Researcher: How does a binder cover a helical surface where nonpolar side chains lie among lysines, arginines and aspartates? Ours is a 92-residue minibinder against an Escherichia coli type I restriction modification DNA specificity domain-containing protein.

Target: MGDVFNISAGKRTFHANALTFGGYFPYVTRTENNNGIRGYIDENEDYLNPGDSISFGQDTATFFYQKSPYFNGRDIKVIQPKEFGFNRYNALYAVTVMRKSFCNFSWGETFNMSRVNDVLVSLPVKGSTVDIKYMEAAIRAIEKLVITDVTNWATEKINALKVIVADGRRRVENGRDHRALAAPQDSLR

Starting binder: MSYKEEFEEKAKIPPRKAYRTYFIEAILSGDEEMAEEVVKAIKSEKRRNIYAQIFPEALQVLRDARTLDDEEIDKKIDEFGEWLRELMRRNR

Modelled complex:
């Protein structure tokens, strides 16, 4: 971790109790949901953490790529590469391998900066440098998988809804009131 | 902890999200054993068959990314995407 990445504290801890939500900038906390974003706030922009960084919830071991500058809650660290710049693709690769490396820690272990910096992550190399092109290509290929899988799932749900609507029309036309659900049959393709 | 145990602990997550996450990790690490464990844990036979076909093709794209130039790998990634769409369509 520390050999490739700079890991620093967030610029300023903001406490949710004192905040008015509905602003422009992400407010990143230790939550595991919504890319770590609890809401959006407007505060002094001098305290914005840099965009194109990974937010790290230290005691929750949560890692998220943050494209935009953001404010942070308690115990959030900011991760940036030493020798290259994050974009969406290489950062998502980094998040994936960081999550895998940190899943090997025991339950209830306290993460301190010395232990975090010593954690080994598996990164591709070309010669003596990180192979950023490989990282980006790998994530682009995985995005093809994710997009295709999500689209297929959405299409299946739309087709199931169309069958339910057609069955409802048939029952109305026949003047019948049936409570039994007909299981949709998969289209033959 | 085995990948199967971790997958089962996250079973409250929608199944597509749970096995997709570990399947991606298997691809990135080239871990065939992990990929087999993830595939076996998928309850739908149709999805098991789809994912079993995806792993070697995705791994080949990653191997090609080590050697091909940017234009060639862009083409391979697009071809992989088209192959995925056809695979999903065939098994709908």
């Amino acid at each position: 971790m520390g050999d490739v990445f700079n890991i620093s504290a967030g610029k300023r801890t903001f406490h949710a109790n004192a905040l008015t939500f509905g602003g422009y900038f992400p407010y990143v906390t230790r939550t595991e949901n919504n890319n770590g974003i609890r809401g959006y706030i407007d505060e002094n922009e001098d305290y914005l953490n840099p965009g194109d960084s990974i937010s790290f919830g230290q005691d929750t071991a949560t890692f998220f790529y943050q494209k935009s500058p953001y404010f942070n809650g308690r115990d959030i660290k900011v991760i940036q590469p030493k020798e290259f710049g994050f974009n969406r693709y290489n950062a998502l690769y980094a998040v994936t391998v960081m999550r895998k490396s940190f899943c090997n820690f025991s339950w209830g272990e306290t993460f301190n900066m010395s232990r975090v910096n010593d954690v080994l992550v598996s990164l591709p190399v070309k010669g003596s440098t990180v192979d950023i092109k490989y990282m980006e290509a790998a994530i682009r290929a995985i995005e093809k998988l994710v997009i295709t899988d999500v689209t297929n799932w959405a299409t299946e749900k739309i087709n199931a809804l169309k069958v339910i609507v057609a069955d409802g029309r048939r029952r109305v036309e026949n003047g019948r009131d049936h409570r039994a659900l007909a299981a949709p049959q998969d289209s033959l393709r | 902890m085995s990948y199967k145990e971790e997958f089962e602990e996250k079973a409250k997550i929608p199944p597509r999200k749970a096995y997709r996450t570990y399947f991606i990790e298997a691809i990135l690490s080239g871990d065939e054993e992990m990929a087999e464990e993830v595939v076996k844990a998928i309850k739908s036979e149709k999805r098991r068959n789809i994912y079993a076909q995806i792993f070697p093709e995705a791994l080949q794209v990653l191997r090609d990314a080590r050697t091909l130039d940017d234009e060639e790998i862009d083409k391979k990634i697009d071809e992989f995407g088209e192959w995925l769409r056809e695979l999903m369509r065939r098994n709908r």

Modeller: It has to bury the nonpolar groups while leaving the charges paired or in water. All structures and outcomes here are computed predictions, not measurements.

Researcher: Is the binder variant Ile24→Leu with Leu62→Gln an improvement over the start?

Modeller: No, it's predicted to be a large step backward. Ile24 rests on target Ile142, and Leu62 on target Tyr134 and Ala138. The variant has no reliable pose, perhaps because glutamine brings a polar amide into nonpolar packing, though either substitution could contribute.

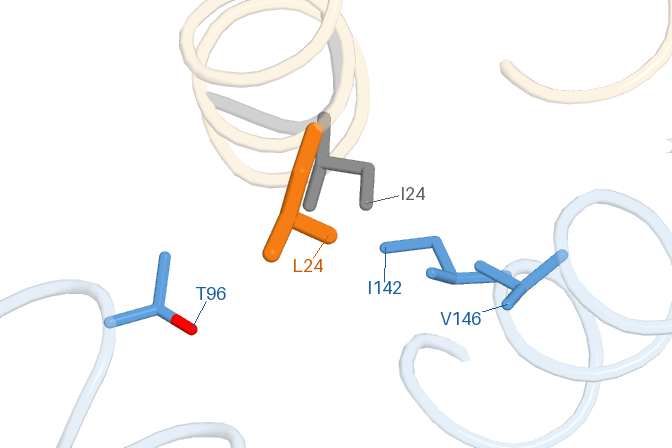
Ile24→Leu laid onto the earlier pose, with the old side chain gray, the new one orange, and target Thr96, Ile142 and Val146 blue. These views use one predicted model apiece and draw its polar contacts as dashes; the description keeps to bonds found in a majority of the models.

Researcher: Does Leu84→Val hold onto the target as well as the start?

Modeller: No, it's predicted to hold less well. Leu84 reaches target Lys144, Leu145 and Thr148. Valine, probably too short, loses Lys144, and the pose shifts.

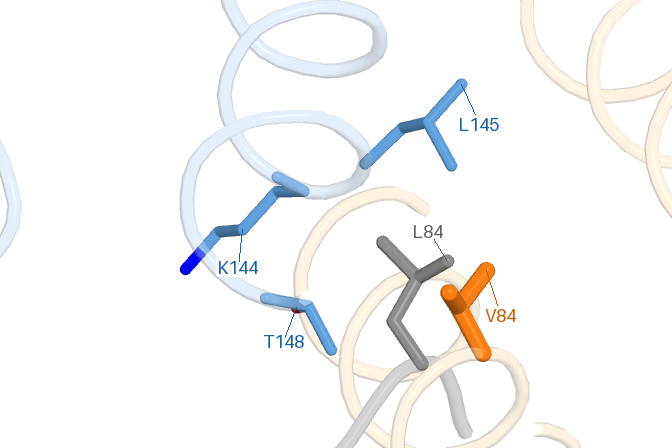
Leu84→Val beside target Lys144, Leu145 and Thr148.

Researcher: Does Arg16→Asn with Ile54→Val compromise binding?

Modeller: No, it's a large predicted improvement and becomes the running best. Position 16 gives up target Trp153, while 54 keeps target Leu145. The binder resettles, adding packing from Ser29, Tyr51 and Ile77 onto target Lys100, Asp149 and Ala141, respectively. Smaller side chains may allow better seating, but neither substitution can be credited alone.

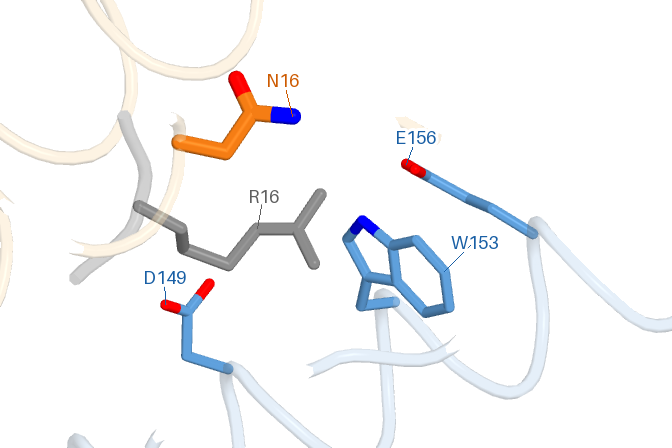
Arg16→Asn with target Asp149, Trp153 and Glu156.

Researcher: Which binds more tightly, Arg66→Asp with Thr67→Glu or the running best?

Modeller: The running best, by a wide predicted margin. Arg66 lies against target Pro124 and Tyr134 and pairs with target Asp131; Thr67 has no steady partner. The variant cannot be placed confidently, possibly because its new carboxylates repel that aspartate.

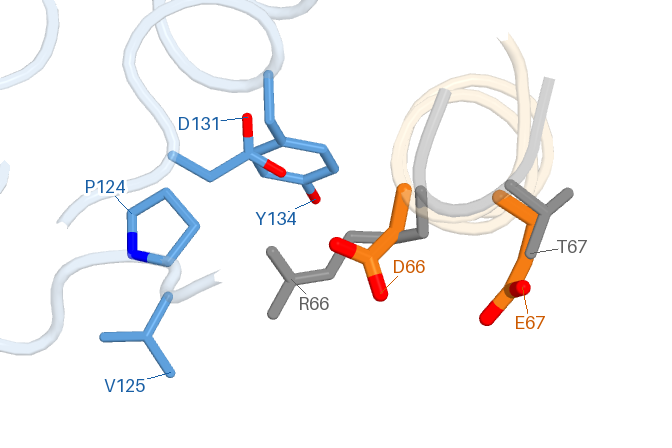
Arg66→Asp and Thr67→Glu with target Pro124, Val125, Asp131 and Tyr134.

Researcher: Is Ser29→Arg with Arg66→Lys an improvement?

Modeller: No, predicted binding is far worse. Where Ser29 touches target Lys100, arginine puts like charges together. Lys66 keeps target Tyr134 and gains a backbone hydrogen bond with target Lys126, but loses target Pro124 and Asp131. The pose shifts, and binder Tyr51 leaves target Asp149.

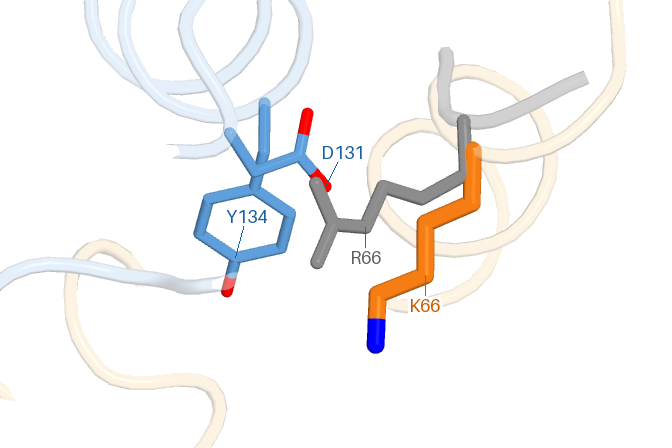
Arg66→Lys near target Asp131 and Tyr134, with the old binder laid onto the new pose.

Researcher: Does Tyr3→Phe with Asp70→Gly hold on as well as the running best?

Modeller: No, it's expected to hold far less well, with no dependable pose. Tyr3 touches target Cys103, and Asp70 forms a salt bridge with target Lys133. Glycine removes that charge and may loosen the helix, though tyrosine's lost hydroxyl could also matter.

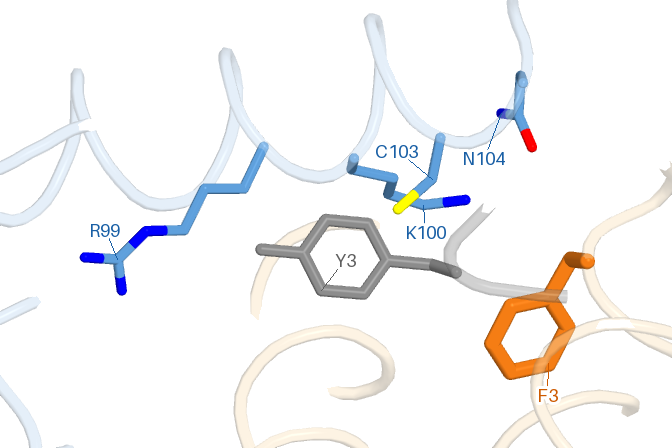
Tyr3→Phe laid onto the earlier pose, near target Lys100 and Cys103.

Researcher: Does Ser2→Glu with Arg66→Gly compromise binding?

Modeller: Yes, severely in the prediction, and the placement becomes uncertain. Ser2 only grazes target Cys103 and Asn104, so the likelier cause is losing the arginine that spans target Pro124, Asp131 and Tyr134.

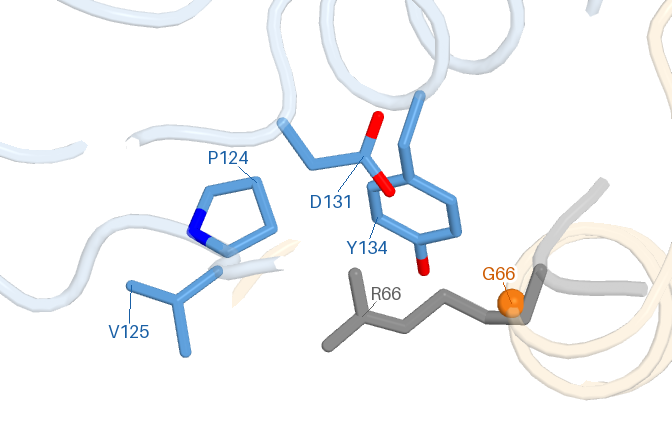
Arg66→Gly with target Pro124, Val125, Asp131 and Tyr134.

Researcher: Compare Lys17→Ala plus Leu84→Phe with the running best: which binds more tightly?

Modeller: The running best is predicted to. Position 17 has no steady contact either way. Phe84 loses target Lys144, as valine does, and binder Met88 comes off target Thr148. With smaller and larger replacements both behind, leucine's shape seems to matter.

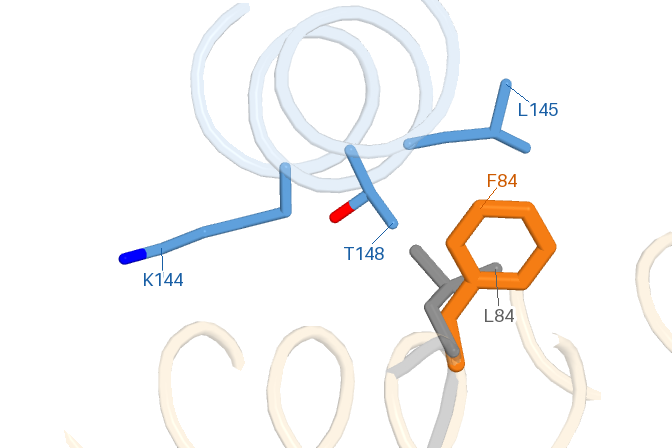
Leu84→Phe beside target Lys144, Leu145 and Thr148.

Researcher: Is Ser2→Met with Gly81→Ala an improvement?

Modeller: No, it's a large predicted step backward, without a trustworthy pose. Ser2 is peripheral, and Gly81 just brushes target Lys144 and Thr148. An added methyl might crowd them, but such light contacts don't establish the cause.

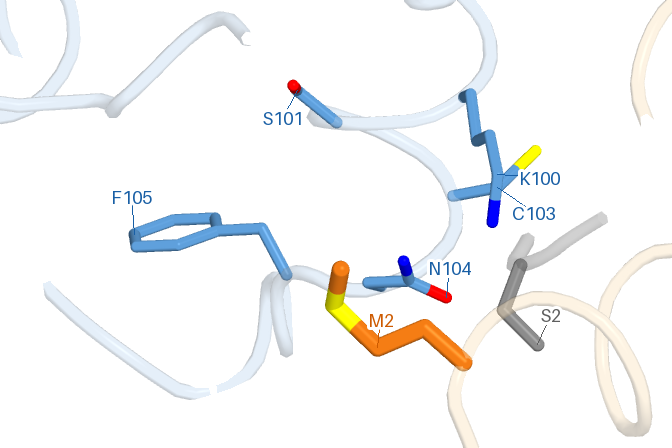
Ser2→Met laid onto the earlier pose, near target Cys103 and Asn104.

Researcher: Does Arg20→Tyr with Leu62→Gly hold on as well?

Modeller: No, its modelled hold is much weaker and its pose unresolved. Tyrosine cannot reproduce Arg20's salt bridge to target Asp149, and glycine has no side chain to cover target Tyr134 and Ala138. Either loss might suffice.

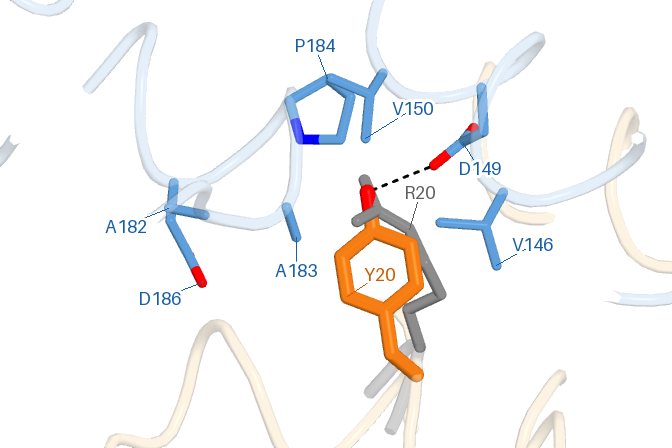
Arg20→Tyr with target Val146, Asp149 and Val150.

Researcher: Does Leu62→Lys alone compromise binding?

Modeller: Yes, predicted binding falls sharply, and no convincing pose emerges. This isolates position 62. Its seat on target Tyr134 and Ala138 apparently needs nonpolar bulk, which also fits the glutamine and glycine variants.

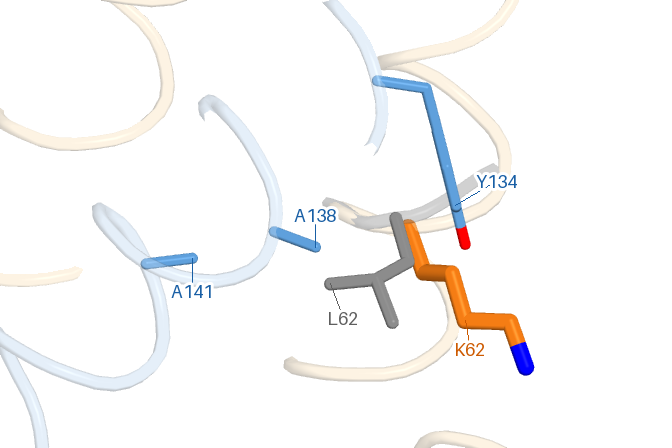
Leu62→Lys laid onto the earlier pose, beside target Tyr134, Ala138 and Ala141.

Researcher: Which binds more tightly, Asp74→Pro or the running best?

Modeller: The running best, by far, in the prediction. Asp74 only skims target Arg140, yet the variant has no clear placement. Proline lacks the backbone amide hydrogen a helix uses, so it probably distorts this interface helix.

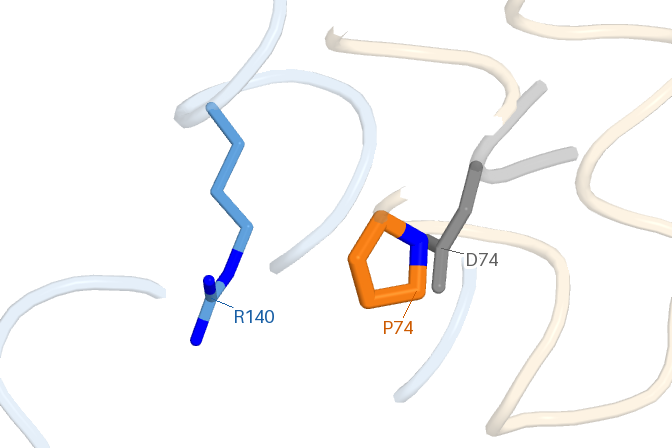
Asp74→Pro near target Arg140.

Researcher: Is Pro14→Asn with Leu28→Val an improvement?

Modeller: Yes, a predicted improvement, and both carry forward. Val28 keeps leucine's partners, target Tyr93, Thr96 and Ile142. Asn14 grazes target Arg189, whereas the loop's proline has no steady contact. Elsewhere, binder Glu6 gains a salt bridge to target Arg99, while Arg66 loses its bridge to target Asp131, so that pairing seems dispensable. The contacts don't reveal which substitution helps.

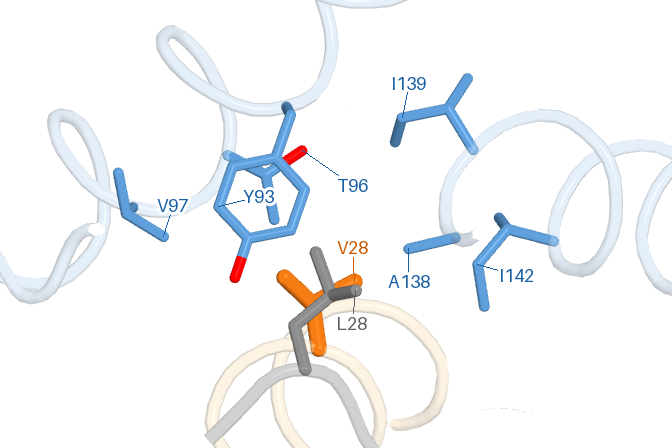
Leu28→Val among target Tyr93, Thr96 and Ile142.

Researcher: Does Ala58→Leu hold on as well as that running best?

Modeller: Yes, it's predicted to hold even better, and it is kept. Alanine makes no steady contact, whereas leucine reaches target Ile142, plausibly filling a nonpolar gap. Binder Phe80 also gains packing against target Lys144.

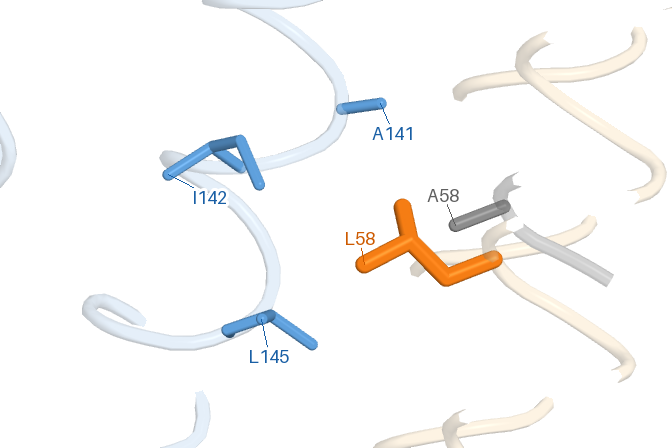
Ala58→Leu beside target Ala141, Ile142 and Leu145.

Researcher: Does Thr21→His with Asn91→Trp compromise binding?

Modeller: No, it's predicted to roughly match the running best, which stays. Position 21 trades a glancing contact with target Leu188 for one with target Arg99, and 91 loses its faint touch on target Trp153. Both seem peripheral.

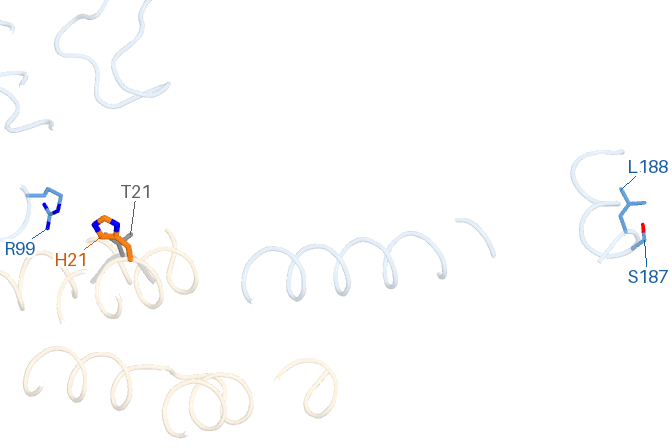
Thr21→His with target Arg99, Ser187 and Leu188.

Researcher: Which design is best overall?

Modeller: The one carrying Pro14→Asn, Arg16→Asn, Leu28→Val, Ile54→Val and Ala58→Leu. Its interface is confidently modelled, and its predicted binding is far better than the start's.

Final binder: MSYKEEFEEKAKINPNKAYRTYFIEAIVSGDEEMAEEVVKAIKSEKRRNIYAQVFPELLQVLRDARTLDDEEIDKKIDEFGEWLRELMRRNR

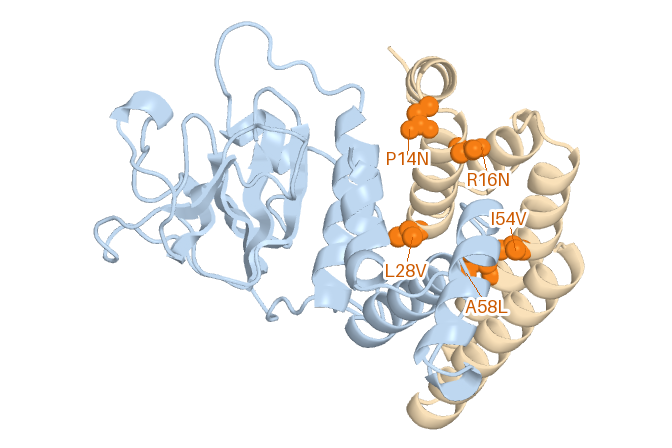
The final complex, with the target pale blue, the binder pale orange and side chains that differ from the start as orange spheres.

Researcher: What does this target want from a binder?

Modeller: The predictions favor a fitted aliphatic core: Leu62 on target Tyr134 and Ala138, Leu58 joining Ile24 and Val28 around target Ile142, and Leu84 across target Lys144, Leu145 and Thr148. Single substitutions support leucine at 58, 62 and 84. The smaller Asn16 and Val54 are favored as a pair, as are Asn14 and Val28.

Around that core, binder Asp70, Asp74 and Asp78 meet target Lys133, Arg140 and Lys144. Arginine looks preferable at 66, beside target Tyr134, although every replacement comes with a second substitution. The predictions disfavor charge or lost bulk at 62, resizing 84, proline at 74, and possibly a positive charge facing target Lys100.